The target was the YhcG N-terminal domain-containing protein from Pseudomonadota.

Target sequence: MTTPLIPQSDFNEITQLIHAARQRAVQAVNTGLIELYWQVGQFISRKIEQAEWGNGVVAQLAEHLARTQPGLRGFTRPNLFRMRQFYEGRIQL

Starting minibinder sequence: MNLSGLSEDEKEDVIDELGLKIAYRIRERGEPDSDEARALEKISAYHQSGADEKTYEELEELLEKVQ

Structure prediction before any mutation:
Amino acid sequence: MTTPLIPQSDFNEITQLIHAARQRAVQAVNTGLIELYWQVGQFISRKIEQAEWGNGVVAQLAEHLARTQPGLRGFTRPNLFRMRQFYEGRIQL
Amino acid sequence: MNLSGLSEDEKEDVIDELGLKIAYRIRERGEPDSDEARALEKISAYHQSGADEKTYEELEELLEKVQ
């Protein structure tokens, strides 16, 4: 009579799986946004560092996105520079 | 900061800055707290479709909490 009668540890394990799945769903949305900021920042940082983009090109990118992607928000010139700073590890908190 | 009384461009910039601020904190700490996670979720929706009045009200509340 040493075998477990009530699988309480199984119930706790399932409960933890449910919590982890809910957490992963929230984290997937947030991870996607952070990854987007990182990738756009990386692209801009590389273009400027390699002297492929001159003065004003980030502003031109913001205008291009606003024109070609109706409804898209958050890709203004200031925020594109914030994404660059985020990638470079220089963002002000 | 209260979004009421700001222009649409100013509201957008405040929301955008919050998103990058939280992203940086998560990069340093590894995980968001519950208010930060809620804020990023709303900011993600904002990027995809803009904001209605309810979304601005929710973000305004979260701005105070996430400071």
């Amino acid at each position: 009579m040493t075998t477990p009668l009530i699988p309480q540890s199984d119930f706790n394990e399932i409960t933890q799986l449910i919590h982890a799945a809910r957490q992963r769903a929230v984290q997937a949305v947030n991870t996607g946004l952070i990854e987007l900021y990182w990738q756009v920042g990386q692209f801009i940082s590389r273009k400027i560092e390699q002297a492929e983009w001159g003065n004003g090109v980030v502003a031109q990118l913001a205008e291009h996105l606003a024109r070609t992607q109706p409804g898209l928000r958050g890709f203004t010139r200031p925020n594109l520079f914030r994404m660059r700073q985020f990638y470079e590890g220089r963002i002000q908190l | 900061m209260n979004l009421s009384g700001l222009s649409e461009d100013e509201k957008e910039d405040v929301i955008d800055e919050l998103g990058l601020k939280i992203a940086y904190r998560i990069r340093e700490r590894g995980e968001p707290d519950s208010d930060e996670a809620r804020a990023l979720e709303k900011i993600s929706a904002y990027h995809q479709s803009g904001a209605d009045e309810k979304t601005y009200e929710e973000l305004e509340e979260l701005l105070e909490k996430v400071q």

All structures and effects described here were computed, and none was confirmed by experiment.

The first step combined the binder mutations Glu31Lys, in a loop, and Glu57Lys, in helix 3, and was predicted to be helpful. Neither position held a lasting contact with the target before or after. Elsewhere, binder Asp16 left target Gly74, and binder His47 lost its hydrogen bond and packing with target Tyr37. These changes did not explain the gain, though reversing two charges may have acted indirectly. This design became the baseline.

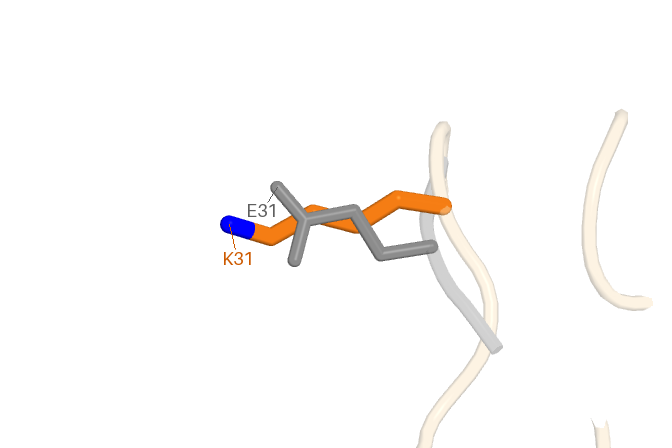
Glu31Lys, with the old side chain in gray and the new in orange; target residues, blue in the close-ups, are too distant to appear here. The close-ups each come from a single predicted structure, whose polar contacts are dashed; the text counts only contacts that most of the models share.

Arg25Lys with Tyr46Phe was predicted to be harmless, with no real gain, so the baseline stayed. The lysine in helix 1 reached target Leu93, which the arginine had not steadily done. In helix 2, phenylalanine grazed target Arg73 just as tyrosine had, suggesting that the hydroxyl mattered little. Binder Glu12 lost its hydrogen bond to the backbone of target Gly74.

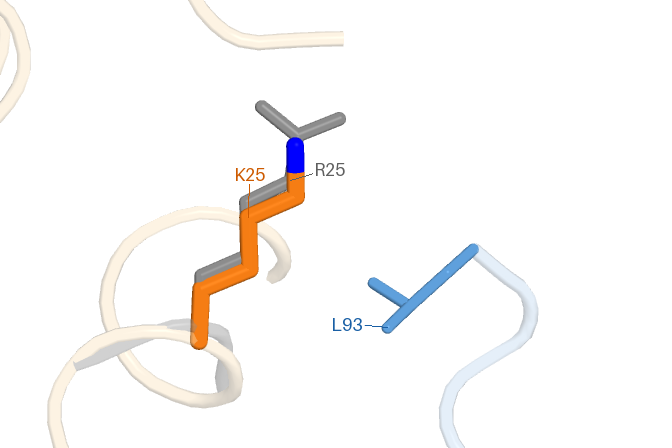
Arg25Lys beside target Leu93.

Glu12Tyr and Tyr24Met, both in helix 1, were together expected to leave affinity about unchanged and were not kept. Tyr12 gave up the glutamate's hydrogen bond to target Gly74 and lay against target Arg73. Met24 retained the tyrosine's contacts with target Phe86 and Ile91 and added Gly89 and Leu93, so a flexible hydrophobic chain seemed able to cover this patch.

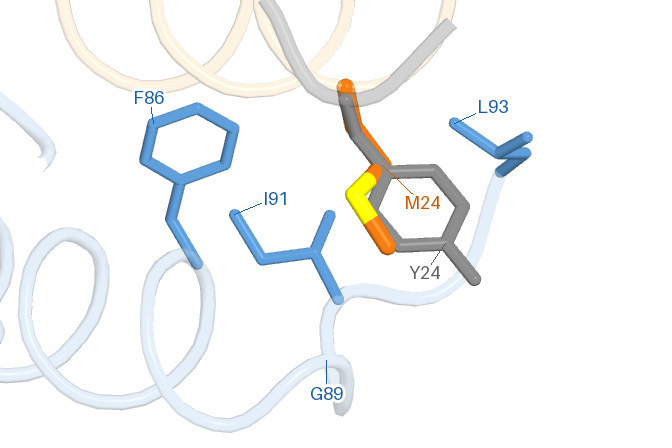
Tyr24Met with target Phe86, Gly89, Ile91 and Leu93.

A step with Lys21Glu, Tyr24Leu and Arg25Gln was expected to reduce affinity sharply. Leu24 still met target Phe86 and Ile91, and position 25 remained free of the target, but Glu21 lost the lysine's contact with target Leu93. Lysine has a longer hydrocarbon stretch to lay against a leucine, and removing two positive charges while adding a negative one may also have cost something. The set was discarded.

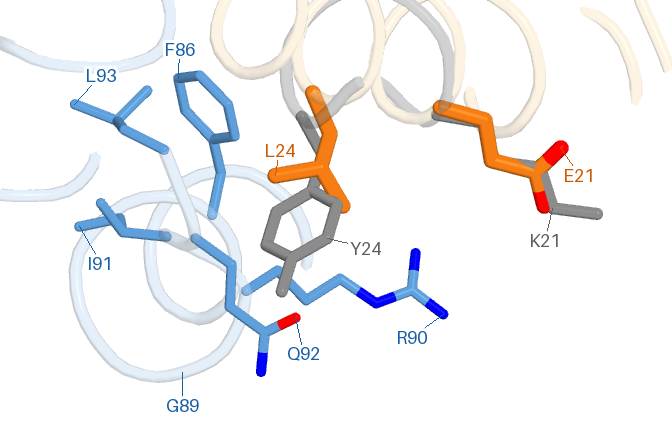
Tyr24Leu and Lys21Glu near target Phe86, Ile91 and Leu93.

Pairing Asp16Tyr with Lys21Gln was predicted to be harmful, and the baseline stood. Asp16, in helix 1, had rested against target Asn79, whereas the larger tyrosine met Gly74 instead. Gln21 only brushed target Ile91, Gln92 and Leu93. Binder Glu12 traded its bond to target Gly74 for a salt bridge with Arg73, which apparently did not make up the difference.

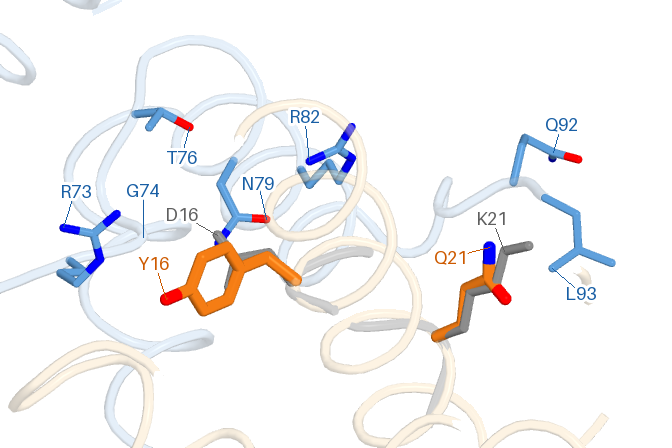
Asp16Tyr and Lys21Gln with target residues including Gly74, Asn79 and Leu93.

Asp16Glu plus Arg25Met was expected to hurt badly and was dropped. The complex could no longer be modelled reliably, so the new contacts were unknown. Asp16 had been the one in steady contact, at target Asn79, which hinted that even an extra methylene fitted poorly there, but the loss of charge at 25 could not be excluded.

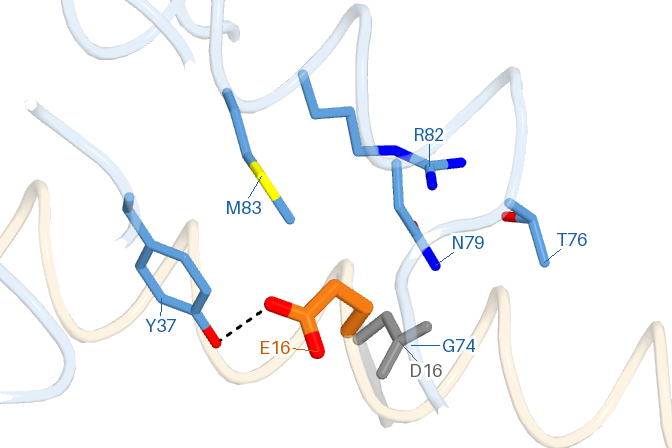
Asp16Glu near target Tyr37, Asn79, Arg82 and Met83.

The next step, Ala23Ser with Ile43Leu, was expected to reduce affinity and was set aside. Ser23 in helix 1 kept the alanine's contacts with target Ile34 and Phe86 and added Tyr37, but it brought a hydroxyl into largely hydrophobic surroundings, a plausible cost. In helix 2, Ile43 had lightly touched target Leu33 and Tyr37, while leucine reached only Leu33.

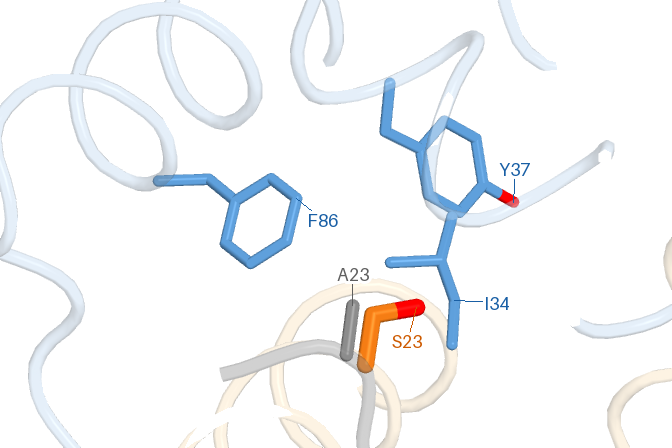
Ala23Ser among target Ile34, Tyr37 and Phe86.

Together, Glu17Tyr, Arg25Leu and Ser44Val were predicted to be very harmful, and none was retained. Tyr17 stayed against target Arg82 and gained a hydrogen bond to the Gln92 backbone, Leu25 skimmed target Leu93, and Val44 settled against target Val29, which serine had only grazed. The added contacts did not account for the loss; removing a negative charge beside Arg82 was one possible cause.

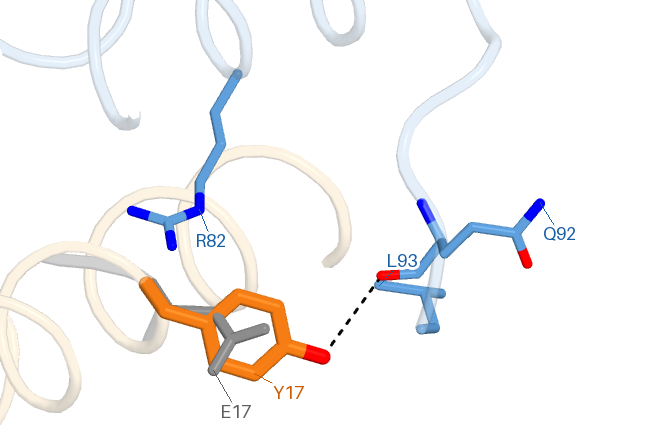
Glu17Tyr with target Arg82, Gln92 and Leu93.

Asp13Asn, Gly19Ala and Lys21His, all in helix 1, were expected to hurt as a group, leaving the baseline in place. The salt bridge from position 13 to target Arg82 became a neutral hydrogen bond, and His21 lost target Leu93. Ala19 met target Tyr37 more fully than glycine had, yet binder Leu20 came away from target Met83 and Ile91, and binder Tyr24 from Ile91. Both charge pairing and hydrophobic packing seemed to have suffered.

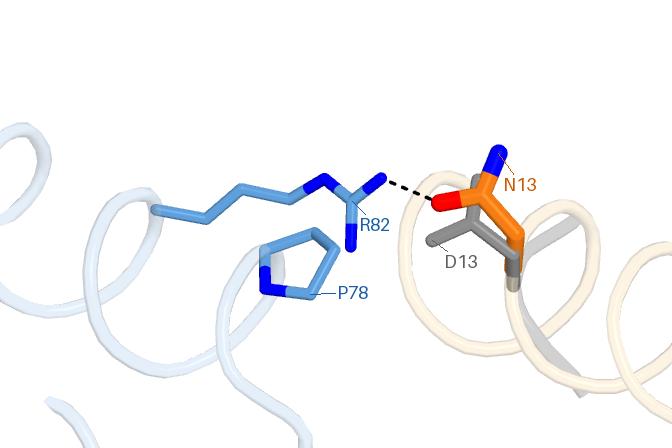
Asp13Asn beside target Pro78 and Arg82.

For Asp13Asn combined with Asp16Leu and Arg25His, a large drop in affinity was expected, and the set was rejected. Asn13 again lost the salt bridge to target Arg82, although binder Glu17 formed one. Leu16 spread from target Asn79 onto Tyr37, Arg82 and Met83, while binder Leu20 lost Met83, as though crowded by its neighbor. His25, like the arginine, stayed clear of the target.

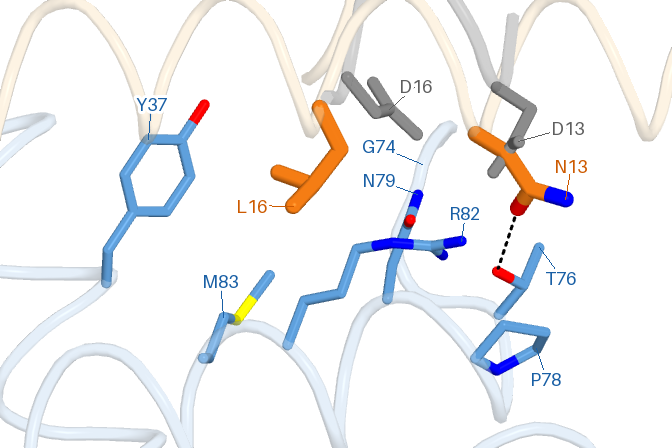
Asp16Leu and Asp13Asn with target residues including Tyr37, Asn79, Arg82 and Met83.

The combination of Ala23Trp, Glu41Arg and His47Phe was predicted to be severely harmful and went no further. No dependable binding geometry emerged. In the baseline, Ala23 had sat against target Ile34 and Phe86, Glu41 against target Val26, and His47 against target Arg73 and Gly74. Tryptophan may have been too bulky for the alanine's place, but any of the three mutations could have contributed.

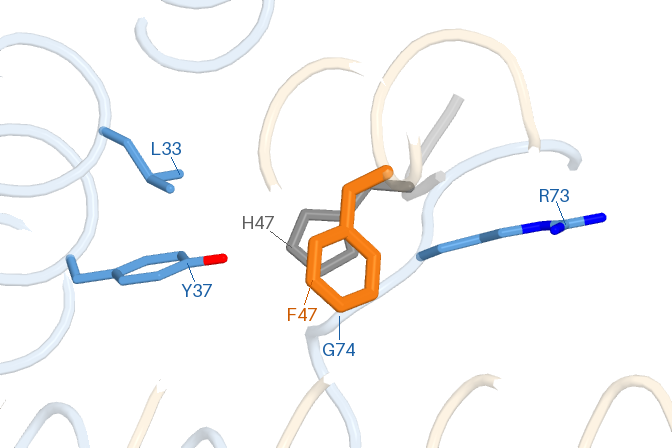
His47Phe near target Leu33, Tyr37, Arg73 and Gly74.

Ile26Ala, Lys42Ala and Tyr46Phe were jointly expected to enhance affinity, and they entered the baseline. Shortening position 26 in helix 1 left only a glancing contact with target Ile34. Position 42 in helix 2 remained away from the target, Phe46 still grazed target Arg73, and binder Leu40 lost target Asn30. The contacts offered no clear reason for the gain. Alanine's preference for helices may have helped, while Tyr46Phe had earlier been part of a neutral pair.

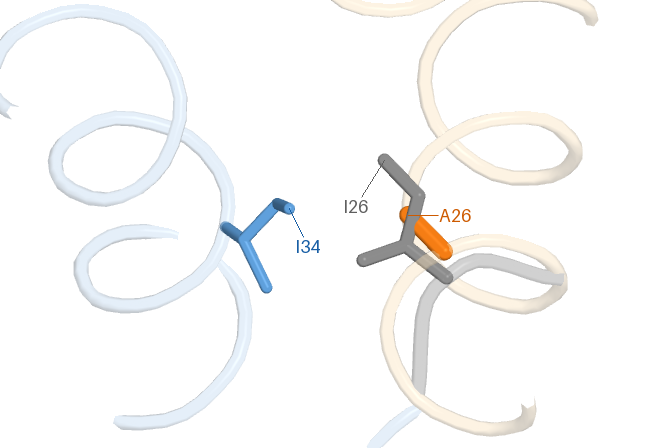
Ile26Ala beside target Ile34.

Introducing Lys21Arg, Ala23Glu and Tyr24Trp was expected to hurt greatly, so the baseline was unchanged. The predicted complex was too uncertain to read. Lys21 and Tyr24 had both met target Leu93, with Tyr24 also covering Phe86 and Ile91, and Ala23 had lain just within reach of target Ile34, Tyr37 and Phe86. Burying a carboxylate among those residues would probably be costly, though the two enlarged side chains were also suspects.

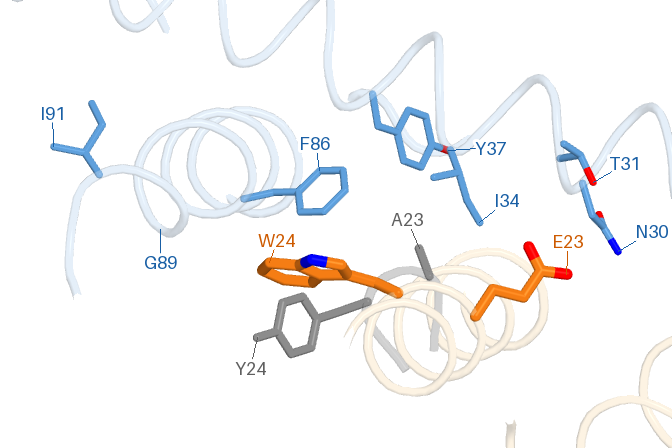
Tyr24Trp and Ala23Glu near target Ile34, Tyr37, Phe86 and Ile91.

Arg27Tyr with Gln67Leu was predicted to be helpful and was carried into the baseline. Arg27, in helix 1, had lain against target Trp38 and Phe86. Tyrosine kept both, added Ile34 and formed a hydrogen bond with Trp38, a natural match for an aromatic surface bearing an indole NH. Leu67, at the binder's C-terminus, made a faint new contact with target Leu93, and binder Glu17 gained a salt bridge to target Arg82. Tyr27 looked the likelier contributor, but it was not tested alone.

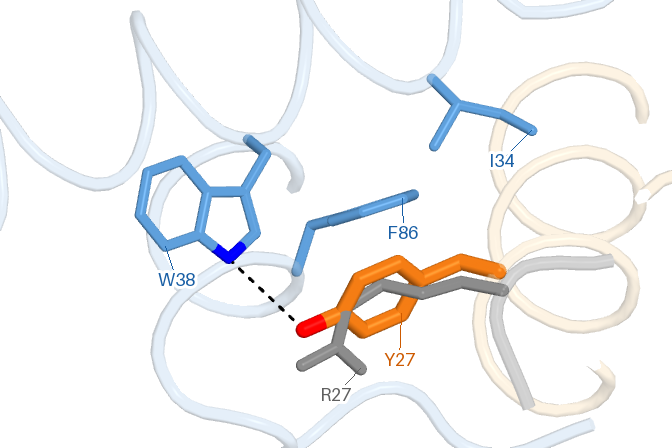
Arg27Tyr with target Ile34, Trp38 and Phe86.

A step comprising Asp16Gln, Ala23Ile and Tyr27Met was expected to reduce affinity greatly and was not adopted. Gln16 hydrogen-bonded to target Arg82 and the Asn79 backbone, and Ile23 extended from target Tyr37 onto Leu33, Ile34 and Phe86. However, the binder shifted on the target. Met27 lost target Ile34 and Trp38 and only brushed Phe86, while binder Glu17 left target Arg82 and binder Leu20 left Met83. The larger side chains at 16 and 23 may have pushed helix 1 out of position.

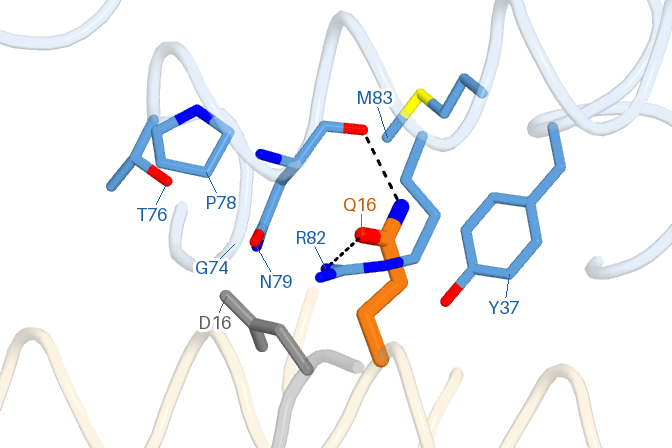
Asp16Gln with target residues including Tyr37, Asn79 and Arg82.

Pro32Ala and Glu41Arg were together predicted to be highly harmful and were discarded. Pro32, in the loop after helix 1, had rested on target Asn30, and Glu41 in helix 2 on target Val29, but the variant gave no trustworthy complex. Removing proline may have loosened the loop. Glu41Arg had now appeared in two such collapses, which cast suspicion on the charge reversal without isolating it.

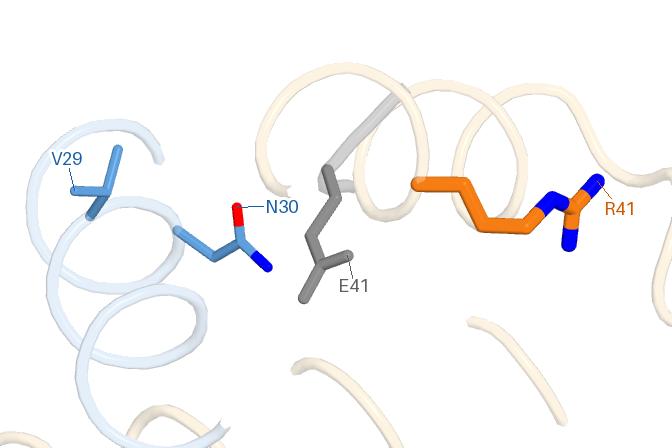
Glu41Arg near target Val29 and Asn30.

With Lys21Asp and Ala23His, affinity was expected to fall steeply, and the baseline held. Again the binder could not be placed with confidence. A short acid was probably a poor substitute for the lysine against target Leu93, and histidine put a bulky polar ring where a methyl group had met target Tyr37.

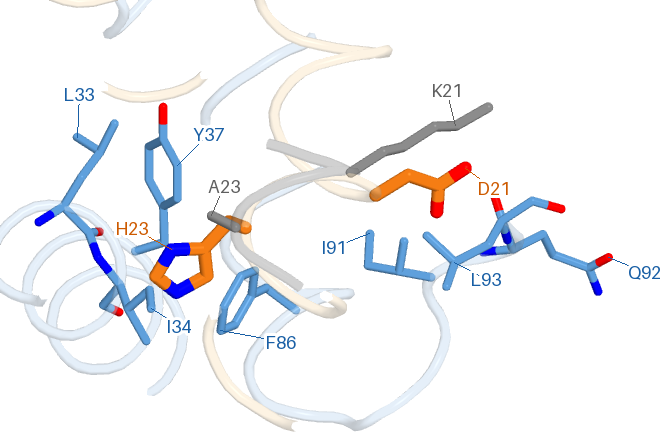
Ala23His and Lys21Asp, laid onto the earlier design's pose, near target Ile34, Tyr37, Phe86 and Leu93.

The reversions Ala26Ile and Tyr27Arg, made with Glu58Ala, were expected to hurt considerably and were not kept. Ile26 regained fuller contact with target Ile34, but Arg27 lost that residue and the hydrogen bond to target Trp38. Position 58, in helix 3, stayed off the interface. The binder also lost the Glu17 salt bridge to target Arg82, the Leu20 contact with target Ile91 and the Lys21 contact with target Leu93. This supported the value of Ala26 and Tyr27 as a pair without separating them.

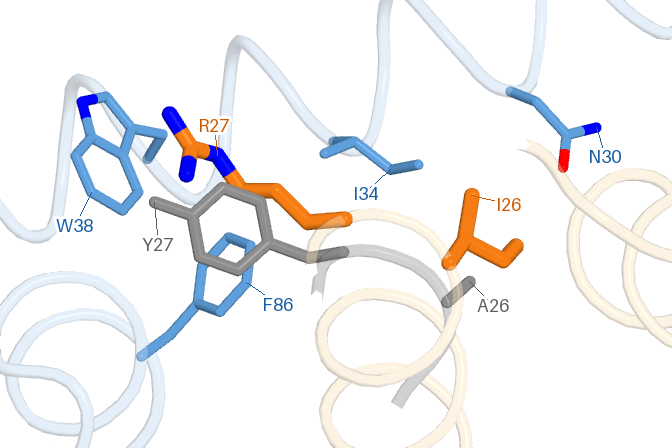
Tyr27Arg and Ala26Ile with target Asn30, Ile34, Trp38 and Phe86.

The best design overall was the baseline carrying Ile26Ala, Arg27Tyr, Glu31Lys, Lys42Ala, Tyr46Phe, Glu57Lys and Gln67Leu. It was predicted to be far better than the start, with a confidently modelled interface.

Final sequence: MNLSGLSEDEKEDVIDELGLKIAYRAYERGKPDSDEARALEAISAFHQSGADEKTYKELEELLEKVL

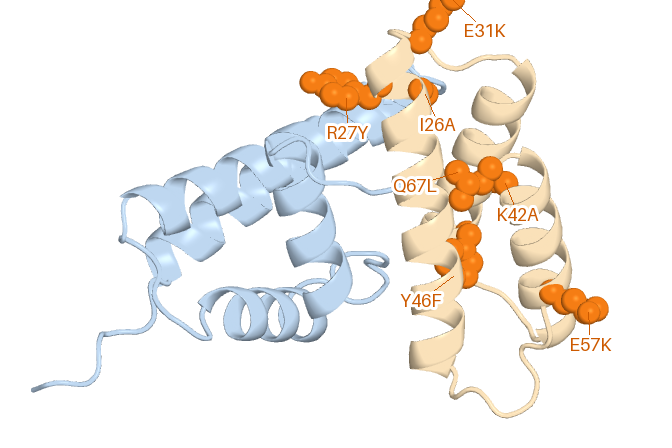
The whole final complex, with the target in pale blue, the binder in pale orange and the side chains that differ from the start as orange spheres.

For this target, the predictions favored an interface carried mainly by binder helix 1. At its center, Leu20 lay against target Tyr37, Arg82, Met83, Phe86 and Ile91. Position 24 suited tyrosine over target Phe86, Ile91 and Leu93, with methionine apparently tolerated, and position 27 suited an aromatic ring able to hydrogen-bond to target Trp38. Acids at 13 and 17 paired with target Arg82, and Lys21 and Arg25 met target Leu93. From the loop and helix 2, Pro32, Ala37, Leu40, Glu41 and Ile43 covered target Val29, Asn30, Leu33 and Ile34, while His47 and Gln48 made backbone hydrogen bonds with target Arg73.

The predictions also favored keeping Asp16 and Ala23 small, and Ala26 alongside Tyr27. Every tested replacement of Asp16, Lys21 or Ala23 belonged to a losing design, as did every removal of the negative charge at 13, 17 or 41 or of the positive charge at 25. These mutations always came with others, so each is a caution and no proven cause. Above all, the models argued against adding bulk just to gain contacts, especially where it loosened the hold of Leu20 and its neighbors on the target's hydrophobic patch.